# Mutating a minibinder against ubiquitin-conjugating enzyme E2 2

The target is ubiquitin-conjugating enzyme E2 2 from Mesangiospermae.

Target sequence: MSTPARKRLMRDFKRLQQDPPAGISGAPQDNNIMLWNAVIFGPDDTPWDGGTFKLSLQFSEDYPNKPPTVRFVSRMFHPNIYADGSICLDILQNQWSPIYDVAAILTSIQSLLCDPNPNSPANSEAARMFSESKREYNRRVREVVEQSWTAD

Starting binder, the first template: SNMTLSELLVEIVIAHKRGLISEEEFERLMREVYRKQNIIFDREMRELEEENGGGEEEEEEELLNQ

The predicted pose of the binder on its target:
């Protein structure tokens, strides 16, 4: 039986090859089209600027009817990103739509970096700092940006 | 190095962002990674079609391999 998920993921990769969105890239792993490595660059003129944040995406056979599980591999400090790298983002949960592809997922996560959702705290220290002390929040963000420059 | 194609793609993109490789070298390396990944996709699609069984096509291939 053919797998619509694998056919869709090949199409998603072709879109990334042909029309790459700024500041994001990704590809499936050699031996598993259902598991991807990706990178998101921190947007220019933000505290995230210069960041090179690595992610993994795990797809199921129900893709695109269900979203992938997406995790940051890089260490992050953000109100909506858990300590284990998992992400609290509505399009990866109850606002998922099959029209979203890998490019849209990565672009939305990049946008989340600079636009935290106060209603979905995944890191209470980051959420509190974001609301109470932007200077300290930005300093902590710059620390993870610098950490992103070293290979693991 | 034992990098996978996806790890290599990520590193090429990072190197280009940091100015460590030229635009020409970036384009060349990305073309090669995409070419290799498409070969893998084509192989995986053929294997999936064989596992799901095409009935008559599968039967004909066995007969022809005599």

Every structure and outcome here reflects how a prediction model sees the interface, and none comes from a laboratory measurement.

## 1. V13A/I14V/F41V

The V13A/I14V/F41V mutant scores far below the template. In the binder's first helix, V13 lies against target S25 and F41, and I14 against target V39, F41 and T52. The binder's own F41, in the second helix, nestles among target M10, F13, P28 and I33. All three mutations shrink hydrophobic side chains, probably leaving these surfaces poorly covered, and the model cannot place the mutant reliably.

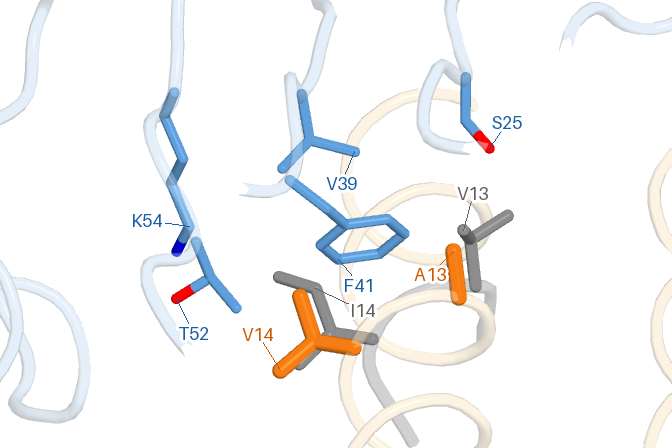
I14V and V13A near target S25, V39, F41 and T52, with old side chains gray, new ones orange and target residues blue. Dashes in these pictures mark polar contacts in a single prediction; the text follows the consensus of the predictions, so the two can differ.

## 2. S6G/N38L/L48D

S6G/N38L/L48D is expected to enhance affinity greatly, and it becomes the template. Binder S6 touches target A27 and hydrogen-bonds to target N37, whereas G6 makes a backbone-to-backbone hydrogen bond with target P28. Removing the side chain may let the helix sit closer, and binder E7 and Q37 gain hydrogen bonds to target N37 and P28, respectively.

Binder N38 only grazes the target, but L38 lays a hydrophobic side chain against target F13 and K14. Binder D48 gives up the leucine's contact with target R6. Any of the three mutations could contribute to the gain.

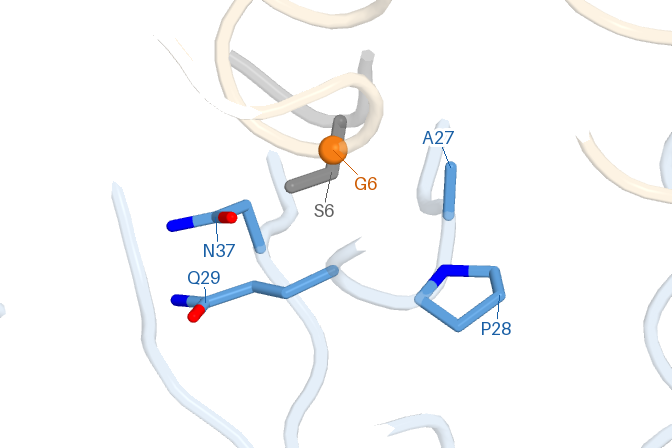
S6G beside target A27, P28, Q29 and N37.

## 3. L9F/R43D/E49K

L9F/R43D/E49K is predicted to destabilize the complex. Binder L9 touches target A27, and the larger F9 also reaches target Q17 and G26, but binder L38 loses target K14. Neither charge reversal involves a steady target contact. The ring may nudge the second helix aside, though the contacts do not settle the cause.

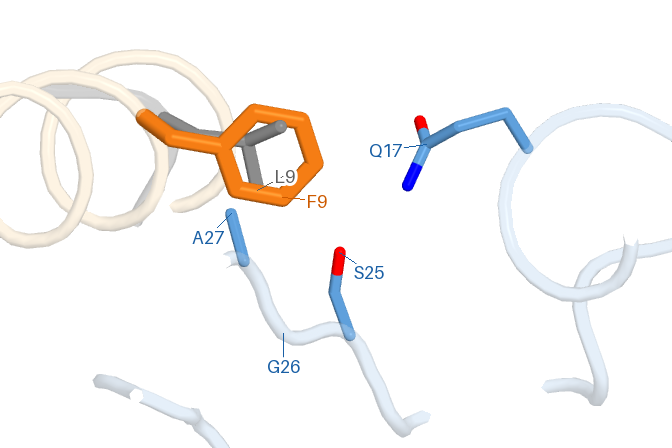
L9F with target Q17, G26 and A27.

## 4. L9V/V10L/L38Q

With L9V/V10L/L38Q, the design scores far below the template. Binder V9 still meets target A27, and L10 keeps the valine's contacts with target N37, A38, V39 and K54. However, the binder's polar Q38 leaves target F13 and K14, while binder L5 and E7 lose their backbone hydrogen bonds. Lost hydrophobic cover and a less snug first helix are both plausible causes.

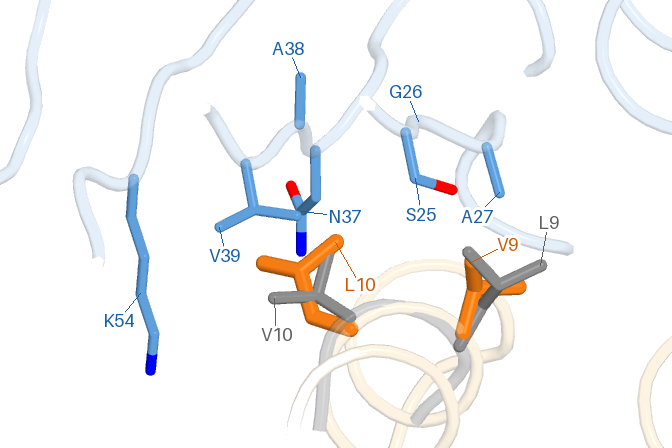
V10L and L9V near target A27, N37, V39 and K54.

## 5. G6S/L38N/E44L/D48L

G6S/L38N/E44L/D48L is expected to reduce affinity. It restores three starting residues: binder S6 and N38 hydrogen-bond to target N37 and Q17, and binder L48 brushes target R6. Those polar contacts apparently do not repay the loss of the glycine's bond to target P28 and the leucine's cover of target F13. E44L also removes a salt bridge to target R6, so this is not a pure reversal.

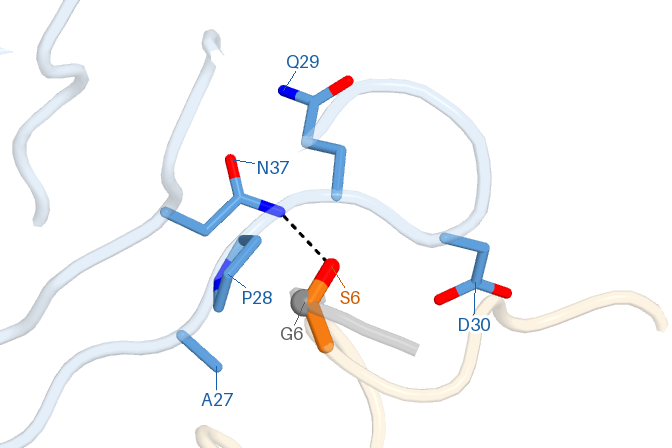
G6S among target A27, P28, D30 and N37.

## 6. L9M/E11P/F41Y

L9M/E11P/F41Y is predicted to be severely damaging, and no dependable binding arrangement emerges. Proline removes binder E11's salt bridge with target K54 and, lacking a backbone NH, probably disrupts the first helix. Binder Y41 brings a hydroxyl to a hydrophobic site, while M9 offers target A27 a more flexible partner.

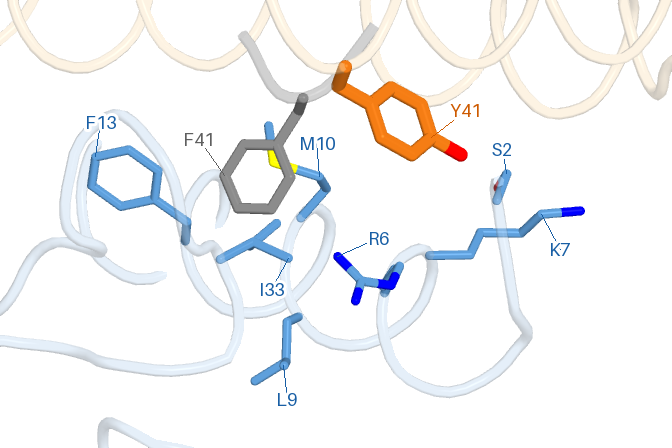
F41Y with target L9, M10, F13 and I33.

## 7. E11D/R18Y/D48P

E11D/R18Y/D48P is predicted to be tolerated, scoring about level with the template, which stays in place. The shorter binder D11 keeps the salt bridge to target K54. Binder Y18 replaces the arginine's glancing contacts with hydrogen bonds to target T52 and the backbone of target G50, and binder P48 skims target M1. Any gain may be offset because binder V10 loses target K54 and binder Q37 loses its bond to target P28.

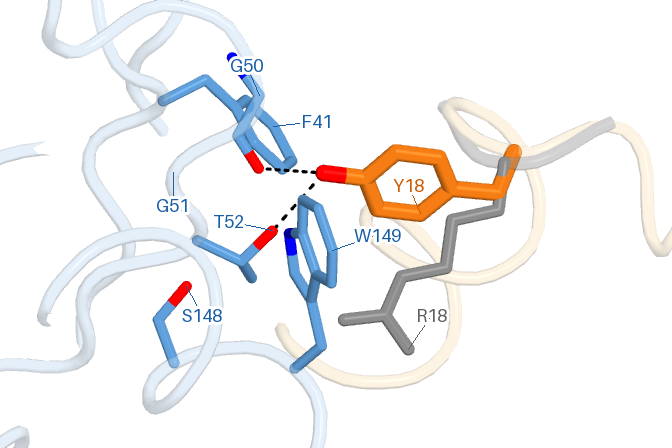
R18Y near target G50, T52 and W149.

## 8. L5H/F41Y/E44K/M45I

A large drop in affinity is expected for L5H/F41Y/E44K/M45I. Binder Y41 hydrogen-bonds to the backbone of target Q29 but leaves target L9 and F13. Binder K44 trades the salt bridge with target R6 for a bond to target N31, and binder I45 keeps target S2 while losing target R6, K7 and M10. Although binder H5 adds a bond to target D30, binder G6 and E7 lose their backbone bonds. The new polar contacts seem a poor exchange.

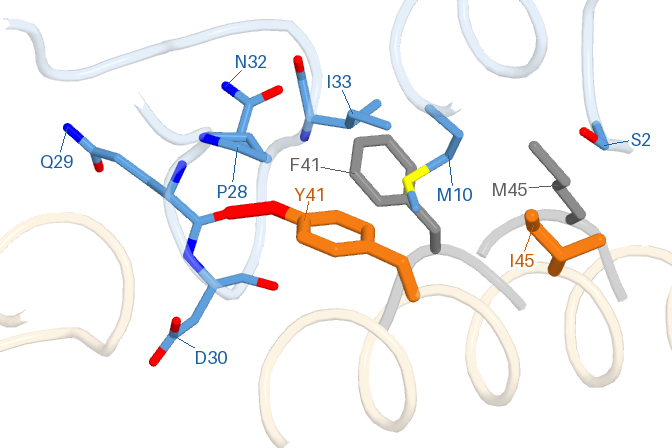
F41Y and M45I with target S2, M10, Q29 and I33.

## 9. V13R/E44R/D48Q

V13R/E44R/D48Q scores far below the template and has no trustworthy modelled position. Binder R13 puts a long, charged chain where valine fits against target S25 and F41. Binder R44 probably repels target R6, the glutamate's partner. D48Q replaces a residue without steady contacts, making it a less likely cause.

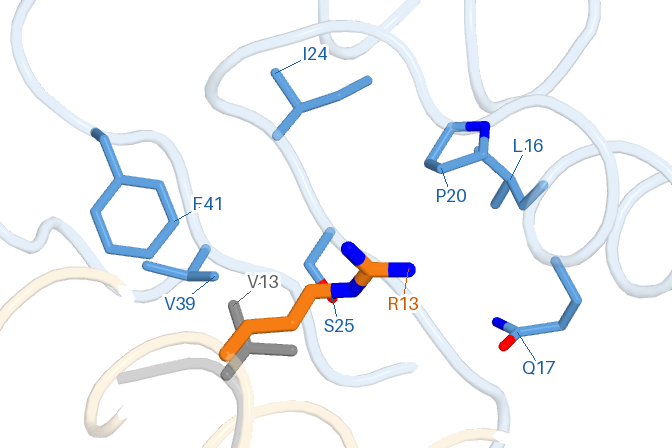
V13R near target Q17, S25, V39 and F41.

## 10. R18K/Y34R/D42G

R18K/Y34R/D42G is predicted to destabilize the complex greatly. The ring of binder Y34 rests on target F13 and Q17, whereas R34 only skims the latter. The binder shifts, with its Q37 leaving target P28 and its L38 leaving target F13. Binder K18 remains peripheral. Binder position 42 has no steady contact either way, though glycine could loosen the helix.

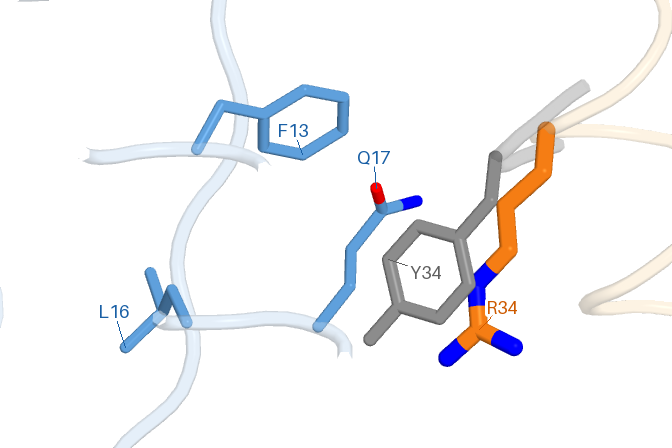
Y34R beside target F13, L16 and Q17.

## 11. L5R/V10N/V13Y/Q37R

The prediction for L5R/V10N/V13Y/Q37R is severe damage, with the binder's placement left uncertain. Binder V10 turns polar and V13 turns bulky, both probably poor matches for the target strand surface around V39 and F41. Arginines also replace binder L5 and Q37, which lie against target D30 and P28, respectively.

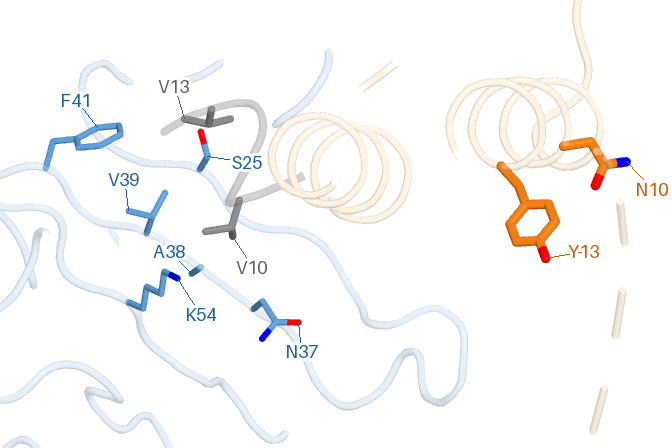
V10N and V13Y overlaid on the template's pose, near target S25, V39 and F41.

## 12. G6F/E7S/L9I/I40S

G6F/E7S/L9I/I40S is expected to reduce affinity sharply, and the model finds no convincing fit. A ring at binder position 6 probably obstructs the close backbone approach to target P28. The other mutations alter binder residues that meet target N37 (E7S), A27 (L9I) and D30 (I40S), so the blame may be shared.

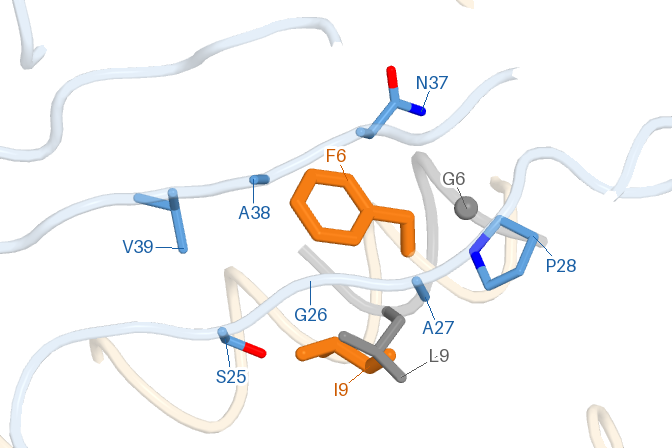
G6F and L9I with target A27, P28 and N37.

## 13. E11K/I14F/R18K/F41I

E11K/I14F/R18K/F41I is predicted to be highly damaging, leaving no reliable structure to inspect. Binder K11 would face a like charge in target K54, and binder F14 may crowd target V39 and F41. Binder I41 stays hydrophobic but lacks the broad ring that spans its site. R18K is a conservative change at the rim.

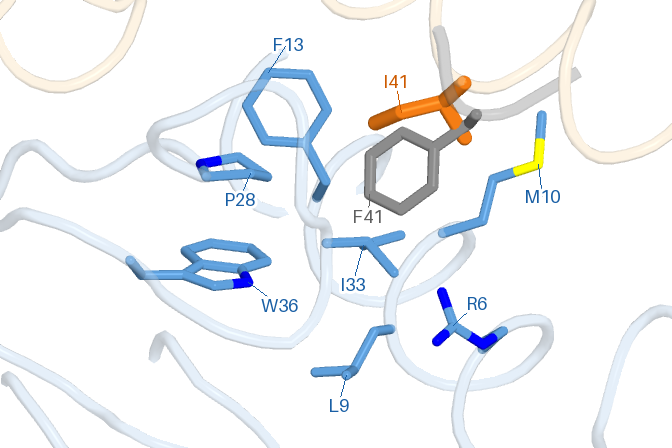
F41I among target L9, M10, F13, P28 and I33.

## 14. V10E/Y34L/F41Y

Combining V10E/Y34L/F41Y gives a design that scores far below the template and cannot be positioned with confidence. Binder E10 could bury a charge against target A38 and V39, a cost that nearby target K54 may not offset. The other mutations change binder rings that contact target F13.

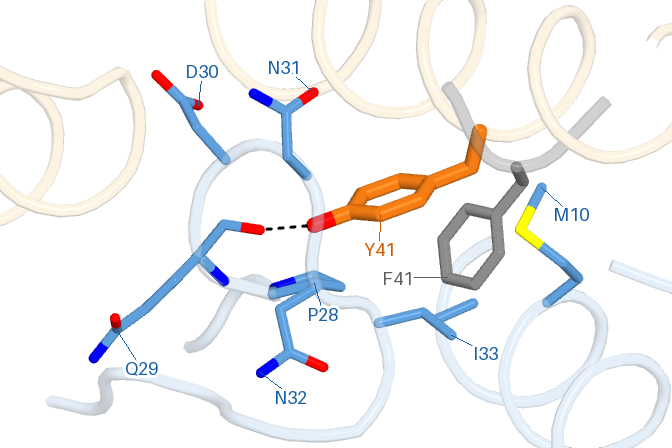
F41Y near target M10, P28, Q29 and I33.

## 15. E7I/L9V/E11D/D48E

Strong destabilization is predicted for E7I/L9V/E11D/D48E. Binder I7 loses the backbone bond to target N37, and binder D11, unlike in mutant 7, fails to hold target K54. Binder V9 keeps target A27, while E48 brushes target T3. Binder L38 also slips from target F13 and K14 to M10, suggesting that small changes can unsettle both helices.

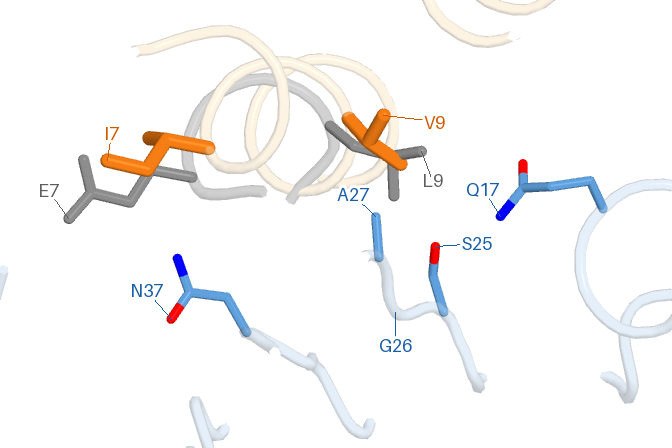
L9V and E7I beside target G26, A27 and N37.

## 16. V10F/K17R/F41V

V10F/K17R/F41V is expected to reduce affinity greatly, and its binding mode is unresolved. Binder F10 may be too large for the valine's place against target V39, and binder V41 too small to span target M10, F13 and I33. K17R keeps a long, positive side chain at a position facing target F41.

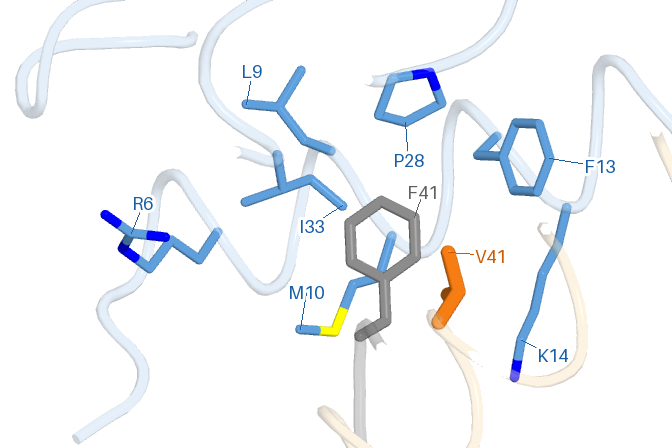
F41V with target M10, F13, P28 and I33.

## 17. R18L/Q37L/E56D/E57M

R18L/Q37L/E56D/E57M is predicted to be advantageous and becomes the template. Binder L37 gives up the glutamine's hydrogen bond to target P28, but still lies against target F13 and P28 and now reaches target D30. Leucine plausibly suits those nonpolar rings. Binder L18 drops the arginine's slight contacts, and positions 56 and 57, in the third helix, have no steady contact before or after. Q37L is the most visible interface change, but its effect is not isolated.

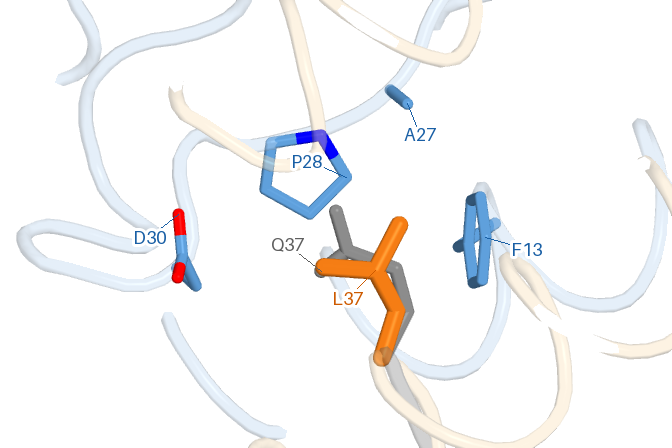
Q37L beside target F13, A27, P28 and D30.

## The resulting design

Mutant 17 is the best overall. It carries S6G/R18L/Q37L/N38L/L48D/E56D/E57M, scores far above the starting binder and has a confidently predicted interface.

Final sequence: SNMTLGELLVEIVIAHKLGLISEEEFERLMREVYRKLLIIFDREMREDEEENGGGDMEEEEELLNQ

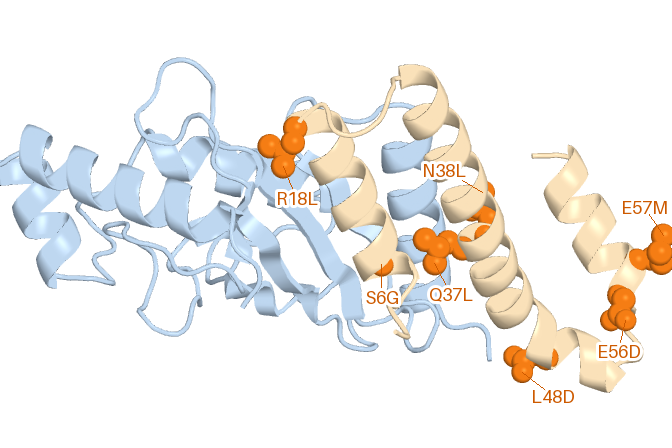
The final complex, with the target pale blue, the binder pale orange and side chains that differ from the start as orange spheres.

## What this target wants

Because the mutations come in groups, preferences at single positions are inferences. Along the binder's first helix, the predictions favor a close fit to the target's strands and adjoining loop. That means glycine at position 6, backbone hydrogen bonds from positions 5 to 7, and aliphatic side chains at L9, V10, V13 and I14. An acid at position 11 pairs with target K54, though aspartate does so inconsistently.

On the second helix, they favor hydrophobic cover around target F13, supplied by binder Y34, L37, L38 and F41. Every mutant that replaces binder F41, even with tyrosine, scores far below its template. Binder E44 offers a complementary charge to target R6, with binder M45 lying alongside, while binder positions 18 and 48 appear more permissive.

The predictions disfavor shrinking the central hydrophobic residues, putting bulk or polarity at binder positions 10 and 13, placing positive charges opposite target K54 or R6, and trading buried nonpolar contact for extra hydrogen bonds.